# A nanobody against a SnoaL-like polyketide cyclase

A tryptophan near the end of the chain is the landmark of this site on a SnoaL-like polyketide cyclase from Burkholderia. Its indole ring offers a nanobody both a broad surface to lie against and a hydrogen bond donor.

Target sequence: MEDTMIAVVRSLYTDVFDTGNCPAVNNHYHDDAVCHFNGKDLSVESLKSSMRDFVAAHSDIRTTIESVFASGDRTFARLVRDVTEKESGRSRRINIMVEKRFVGDKVKELWFMVDDDQYRNTWAR

Starting nanobody: QLQLVESGGGLVQAGGSMRLSCAASRNLDNFYAGWHRQAPGKQRELVAKIEDDEIYYADSVKGRFTISRDNTKNTVYLQMNSLKVEDTAVYYCAAQHEIFGVLYWGQGTQVTVSS

The predicted pose of the binder on its target:
């Protein structure tokens, strides 16, 4: 149901990512879910590991859902995530577009496209 | 969460060689890793990076510098050969986890190339 999928998307940011409740990812993702992050394939375990590091290193994590909609077994969301780095005190903004495919009420596959100023300023040519 | 410690800097004659090491406090699998430098009065610039199996060098150091890493020792190296006075800078190790990762910097190590 599309309303259920949108509720899962909203719950992930209020209950999991913004609060650091990383174990709750298991409640919303199939164990064998596949994550695509900027063209790289990742397991759910790699995603959870990255979330732990991210949450540990930042304060004032806030995700704003700029838009979200569902069609069939898919959701699309455009997100803005504002954070403060604990070590530097520096604030930064991360722009995210994410498509999720559901099987039942859990995510089976997802595609993140992420624009992080820090990556662009540090590693990109 | 991740500490990076550079070593190996110092004073060297132009034309000489030097090897920098960056010891990480944990495994660097799935991290971008590399070296930046900042010369006096200039902005920090990327010198070399390892991204998965791909290596990049800035044009100014290509053919003279070699980046490598030893995952069993959690260490990234920068071999610098044919050093020039313009290579004089503070060299910083950097690492960033590929997914939602924080960018980590070392404290830097001074490299001074005398004529």
């Amino acid at each position: 149901m599309e309303d259920t999928m949108i509720a899962v998307v909203r719950s992930l940011y209020t209950d999991v990512f913004d609060t650091g409740n990383c174990p709750a990812v298991n409640n919303h993702y199939h164990d064998d879910a596949v994550c695509h992050f900027n063209g790289k394939d990742l397991s759910v375990e790699s995603l959870k590991s990255s979330m732990r590091d991210f949450v540990a290193a930042h304060s004032d994590i806030r995700t704003t859902i700029e838009s979200v909609f569902a069609s069939g077994d898919r959701t699309f969301a455009r997100l803005v995530r504002d954070v403060t780095e604990k070590e530097s005190g520096r604030s930064r903004r991360i722009n995210i577009m994410v498509e999720k495919r559901f099987v039942g009420d859990k995510v089976k596959e997802l595609w993140f496209m992420v624009d992080d100023d820090q990556y662009r300023n540090t590693w990109a040519r | 969460q991740l500490q990076l410690v550079e070593s190996g800097g110092g004073l060297v004659q132009a034309g000489g060689s030097m090897r920098l090491s960056c010891a990480a406090s944990r495994n660097l699998d799935n991290f971008y890793a590399g070296w930046h430098r900042q010369a006096p009065g200039k902005q920090r610039e990327l010198v070399a990076k390892i991204e998965d199996d791909e290596i990049y060098y800035a044009d100014s150091v290509k053919g003279r510098f070699t980046i490598s890493r030893d995952n069993t020792k959690n260490t990234v190296y920068l071999q610098m050969n044919s050093l020039k006075v313009e290579d004089t800078a503070v060299y910083y190790c950097a690492a960033q986890h590929e997914i939602f990762g924080v960018l980590y910097w070392g404290q830097g190590t001074q490299v001074t190339v005398s004529s």

Residues are numbered sequentially along each chain, not by an antibody scheme. Every structure and effect on binding described here is computed rather than measured.

At the start, binder residues from the framework and all three binding loops (CDRs) gather around target W123, while CDR3 also reaches toward target F37, L47 and F54. Each variant applies one or more swaps to the parent, the best design so far, and is compared with it.

## CDR3 and its neighbors

E98I replaces a CDR3 glutamate that lies against target K40 and forms a salt bridge with it. The swap is computed to be unfavorable, and the parent stands. The variant cannot be placed reliably on the target, so the lost charge pair is only a possible cause in this background.

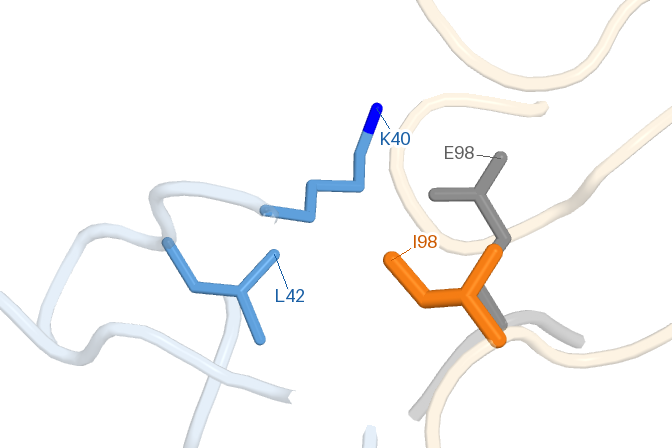
E98I beside target K40 and L42, with the old side chain gray, the new one orange and target residues blue. Dashes in these pictures mark polar contacts in a single prediction; the discussion ignores those that don't recur across predictions.

F100V shrinks the CDR3 phenylalanine that rests on target L47 and F54. This variant is computed to be unfavorable, so F100 stays. No dependable pose emerges, but valine is plausibly too short to reach the nonpolar surface that the ring covers.

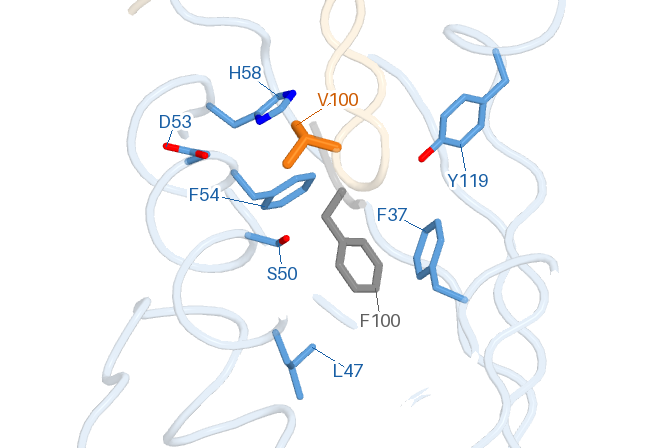
F100V among target residues including F37, L47 and F54.

A33T changes a CDR1 alanine that grazes target W123, while H97R replaces a CDR3 histidine that contacts and hydrogen-bonds to target S50. The pair is computed to be favorable and enters the parent. T33 remains marginal, whereas R97 lies on S50, hydrogen-bonds to target S49 and forms a salt bridge with target D53. Arginine's reach and charge offer a likely explanation, though neither swap is tested alone.

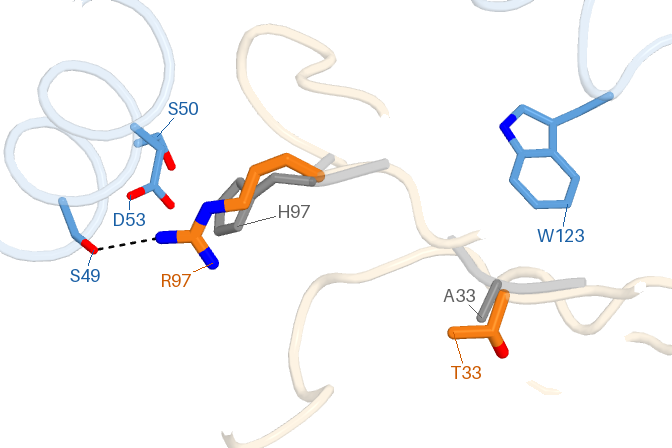
H97R and A33T with target S49, S50, D53 and W123.

In CDR3, A95H enlarges a residue at the fringe of target W123, and R97K exchanges the arginine spanning target S49, S50 and D53. The result is computed to be strongly unfavorable and is discarded. Without a trustworthy pose, crowding by histidine cannot be told apart from the loss of arginine's broader hydrogen-bonding group.

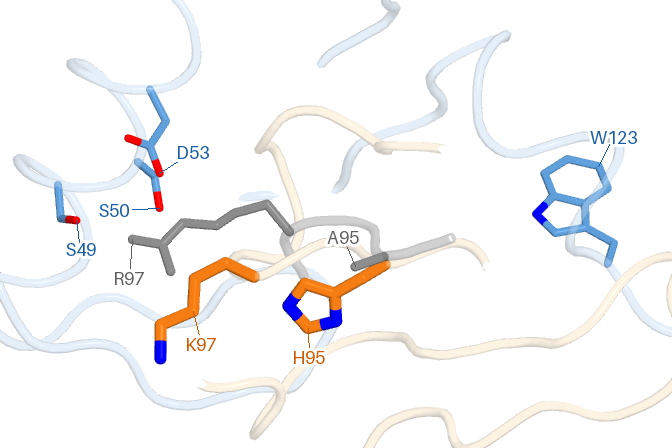
R97K and A95H near target S49, S50, D53 and W123.

E98M removes the salt bridge to target K40, and L103A trims a CDR3 leucine lying on target Q118 and T122. Together they are computed to be unfavorable, leaving the parent unchanged. M98 only brushes target F37 and Y119, and A103 only brushes W123. Binder H36 and K49 also lose hydrogen bonds to the target backbone, and new contacts at N30 apparently fail to compensate.

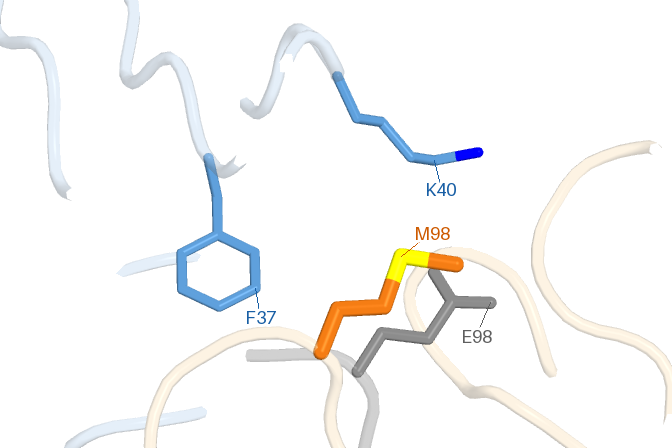
E98M with target F37 and K40.

## CDR1 and the polar rim

N30D puts a negative charge on a CDR1 position with no consistent target contact. The effect is computed to be neutral, and the parent keeps N30. The aspartate just reaches target S46, probably too lightly to matter here.

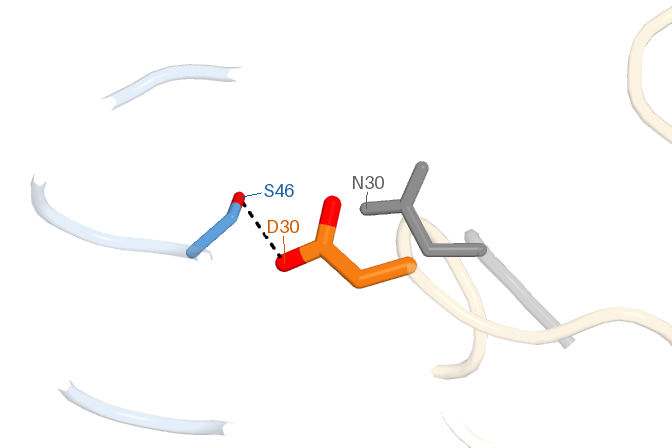
N30D beside target S46.

R26Y replaces the CDR1 arginine that forms a salt bridge with target D53. The change is computed to be unfavorable, so R26 remains. Tyrosine hardly meets D53 and cannot complement its charge, which suggests that a cation is useful at this edge.

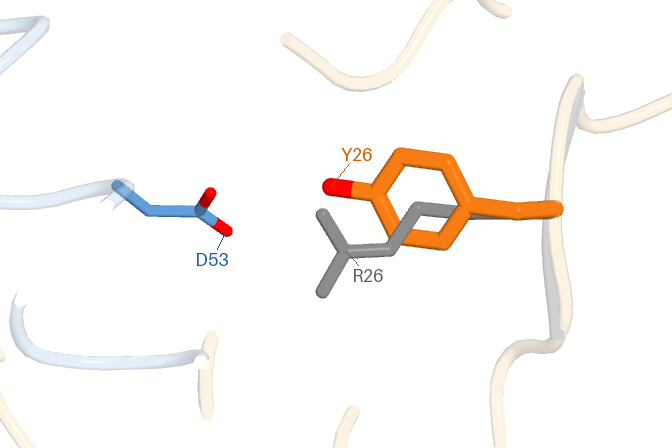
R26Y near target D53, with the old binder laid onto the new pose.

## Around W123 and across to L42

Q96R alters a CDR3 glutamine that rests on target W123 and hydrogen-bonds to it and to Q118. It comes with Y104L, at a CDR3 tyrosine in faint contact with target D53. The variant is computed to be strongly unfavorable and is dropped. Its placement is uncertain; arginine may be unable to reproduce the bonds of an amide that both donates and accepts, but Y104L could also be responsible.

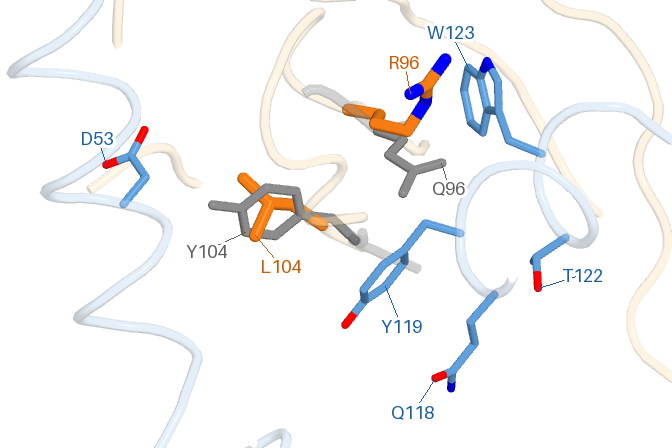
Q96R and Y104L with target D53, Q118, Y119, T122 and W123.

The next variant combines N30D, A94L and E98I. In the parent, N30 has no steady partner, A94 in CDR3 touches target W123, and E98 pairs with target K40. The combination is computed to be favorable and becomes the parent. D30 hydrogen-bonds to target S46, L94 sits against W123, and I98 lies along K40 and L42, where lysine's hydrocarbon stem can serve as a nonpolar surface. Since E98I alone is unfavorable in the starting design and N30D alone is neutral, the gain probably involves L94 or cooperation among the swaps.

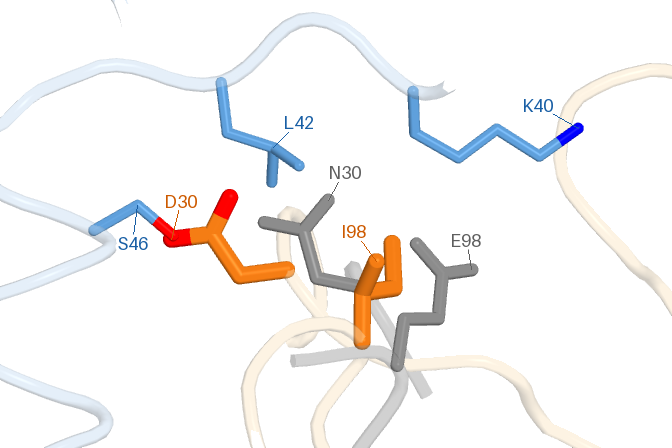
E98I and N30D with target K40, L42 and S46.

T33M lengthens the CDR1 residue at the margin of target W123. It is computed to make essentially no difference, and T33 is retained. Methionine stays just as peripheral, so its extra length seems to find little use.

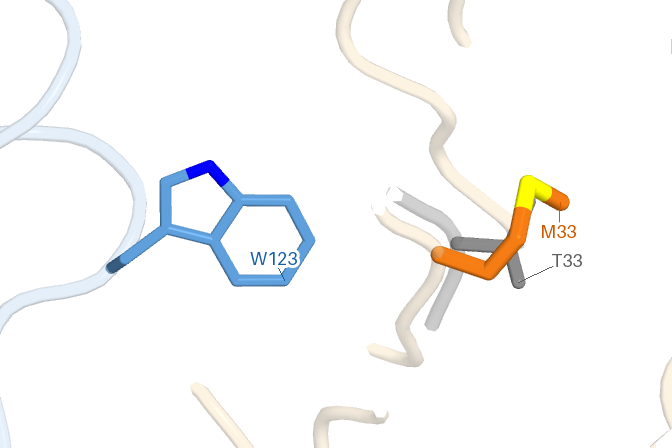
T33M next to target W123.

L103A now appears alone, shortening a leucine that in this parent leans on target T122. The swap is computed to be favorable and is carried forward. A103 scarcely reaches T122, but binder L94 now settles against that threonine, Q96 hydrogen-bonds to it, and H36 regains target W123. The smaller residue may let its neighbors approach, despite some contacts lost elsewhere. Its earlier setback could reflect E98M or the different parent.

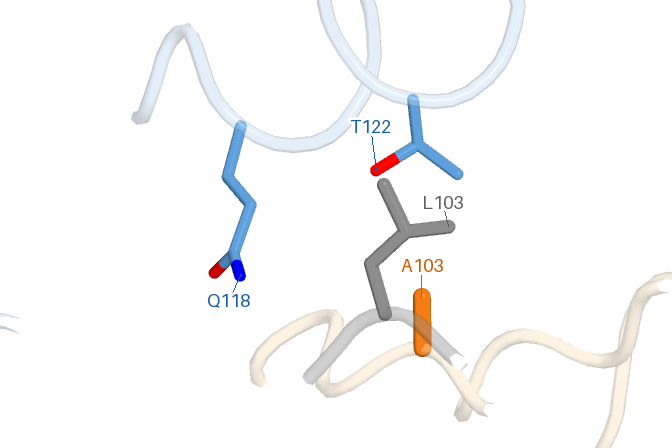
L103A with target Q118 and T122.

D30T, Y32R and G34N all fall in CDR1. D30 touches target L42 and hydrogen-bonds to S46, Y32 lies against target W123, and G34 skims that ring. This set is computed to be strongly unfavorable and is not kept. R32 gains a hydrogen bond to target Y119, but T30 and N34 make only slight contacts, and framework H36 and L46 lose their hold on W123. Disturbed packing around the tryptophan is a plausible cause, though no single swap can be blamed.

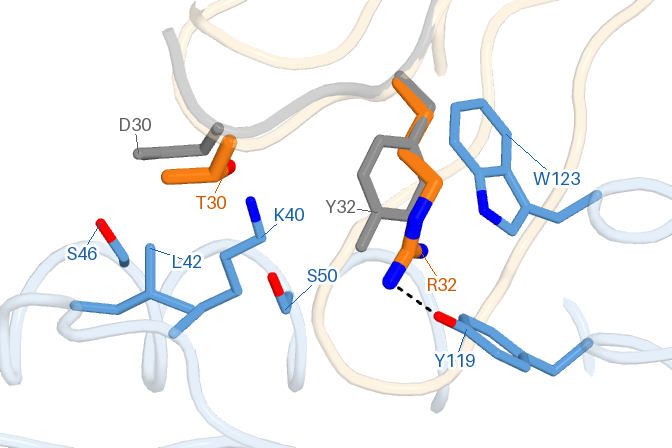
Y32R and D30T among target residues including L42, S46, Y119 and W123.

## The helix from S46 to F54 and the adjoining strand

D30T is next paired with R97L, changing the aspartate on target L42 and S46 and the arginine on target S49, S50 and D53. The outcome is computed to be strongly unfavorable, and the parent holds. T30 still touches S46, and L97 touches S50 and D53, but the hydrogen bond and salt bridge are gone. Simple contact appears to be a poor substitute on this polar face.

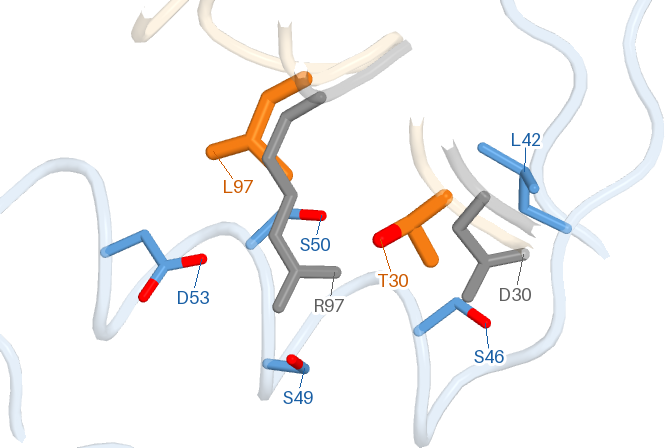
R97L and D30T with target L42, S46, S49, S50 and D53.

R97T shortens the arginine paired with target D53, while V102H replaces a CDR3 valine nestled against target D53, F54 and A57. These swaps are computed to be strongly unfavorable and are set aside. T97 makes only glancing contacts, H102 retains just D53, and binder F100 loses target F37 and its backbone bond to Y119. Lost charge pairing and lost nonpolar fit may both contribute.

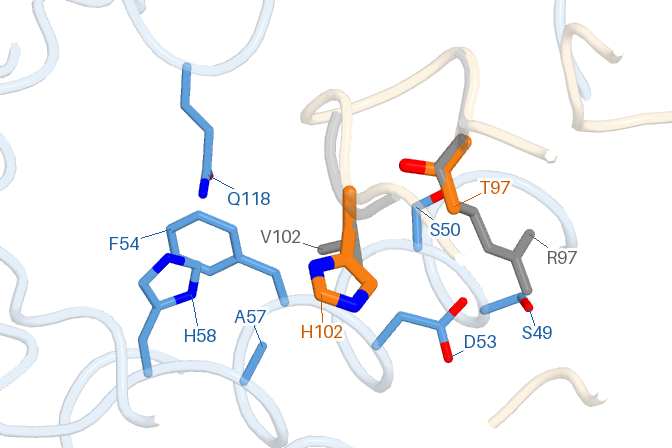
R97T and V102H near target residues including S50, D53, F54 and A57.

I98Q makes a polar residue of the isoleucine that lies on target K40 and L42 and bonds through its backbone to Y119. Glutamine is computed to be unfavorable, so I98 stays. Q98 hydrogen-bonds to K40, but neither it nor binder D30 now rests on L42. In this parent, covering the leucine seems worth more than a polar bond to the lysine.

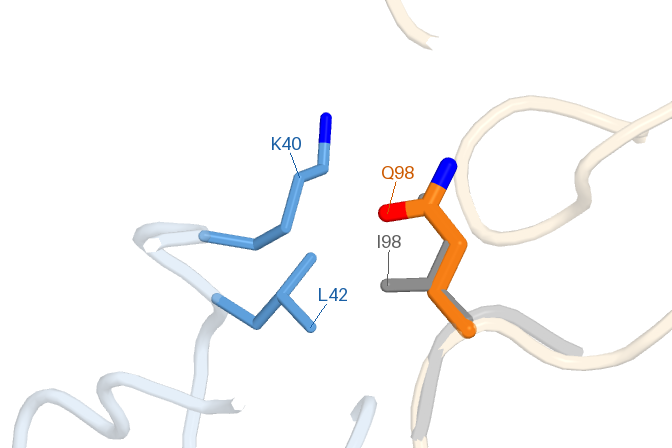
I98Q beside target K40 and L42.

The same I98Q swap, over target K40 and L42, is then joined by L94A, which cuts back the leucine on target T122 and W123. This pair is computed to be strongly unfavorable and is also left behind. Q98 behaves as before, while A94 barely reaches W123 and binder Q96 loses its bond to T122. The larger penalty than with I98Q alone suggests that leucine's bulk at 94 supports the interface.

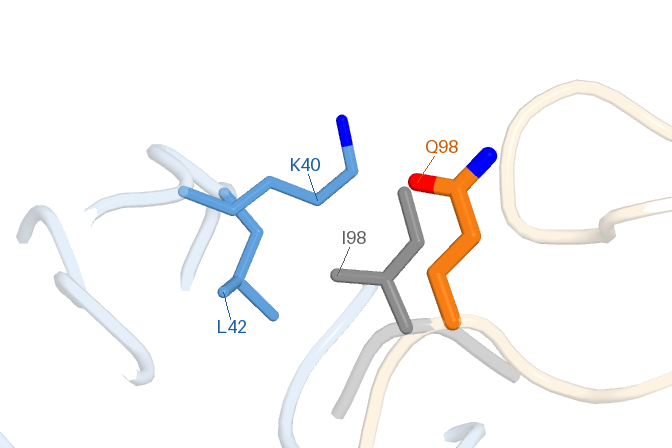
I98Q, in the variant that also carries L94A, with target K40 and L42.

D30G, D52E and I99Y span all three loops. D30 meets target L42 and S46, D52 in CDR2 forms a salt bridge with target K40, and I99 fits among target F37, L42, S46, L47 and S50. The variant is computed to be strongly unfavorable, and none of its swaps is adopted. G30 and E52 have no lasting contacts, while Y99 loses L47 and S50, including a backbone hydrogen bond. Tyrosine may be too large here, although the other losses could matter as much.

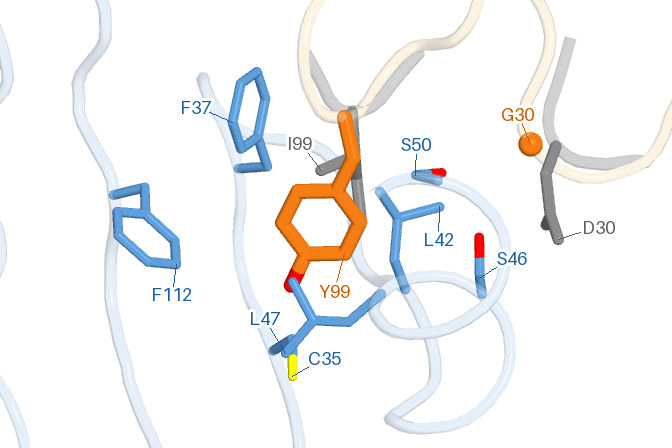
I99Y and D30G among target residues including F37, L42, S46, L47 and S50.

Y32N removes the CDR1 ring on target W123, and R97Y puts a ring in place of the arginine paired with target D53. The combination is computed to be unfavorable, so the parent remains. N32 trades W123 for a hydrogen bond to target Y119. Y97 lies along the helix and hydrogen-bonds to D53 and the backbone of S49. These new bonds apparently do not repay the lost salt bridge and aromatic contact.

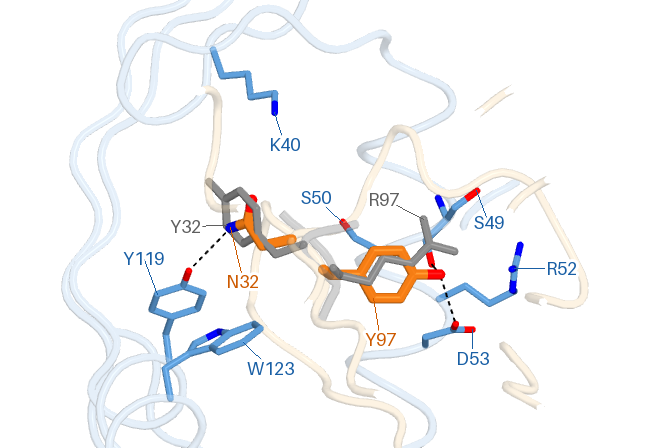
R97Y and Y32N with target residues including S49, D53, Y119 and W123.

## The whole interface

The best design carries N30D, A33T, A94L, H97R, E98I and L103A. It is computed to be far more favorable than the start, with moderate confidence in its predicted interface.

Final nanobody: QLQLVESGGGLVQAGGSMRLSCAASRNLDDFYTGWHRQAPGKQRELVAKIEDDEIYYADSVKGRFTISRDNTKNTVYLQMNSLKVEDTAVYYCLAQRIIFGVAYWGQGTQVTVSS

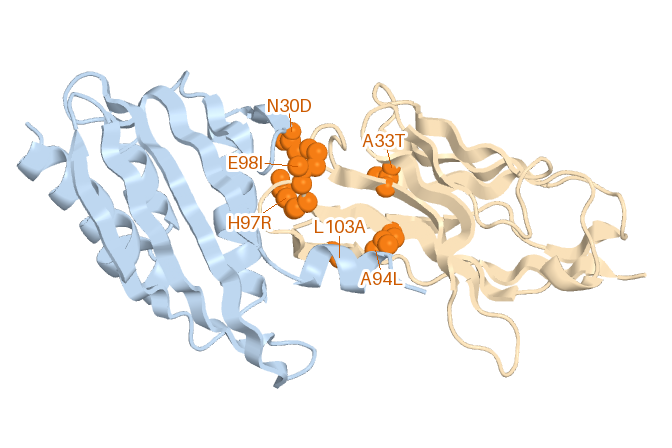
The final complex, with the target pale blue, the binder pale orange and side chains that differ from the start as orange spheres.

The predictions favor a CDR3 with closely fitted nonpolar side chains. Binder I99 sits between target F37, L42 and the helix, F100 reaches a cluster including target F17, L47, M51, F54 and F112, and V102 covers target F54 and A57. Isoleucine at 98 suits target K40 and L42, but is favored only in designs that also carry D30 and L94.

Around target T122 and W123, the preferred arrangement has a bulky leucine at binder position 94, an amide at 96, a ring at 32 and a small residue at 103. On the polar rim, it has arginine at 97 facing target D53, retains R26, and places aspartates at 30 and 52 against target S46 and K40. Position 33 accepts threonine or methionine about equally.

The predictions argue against shrinking F100 or L94 and against making I98 polar in the final setting. On the less direct evidence of combined swaps, they also discourage replacing Q96 or R97, enlarging I99 or V102, and giving up a fitted contact merely to gain a hydrogen bond.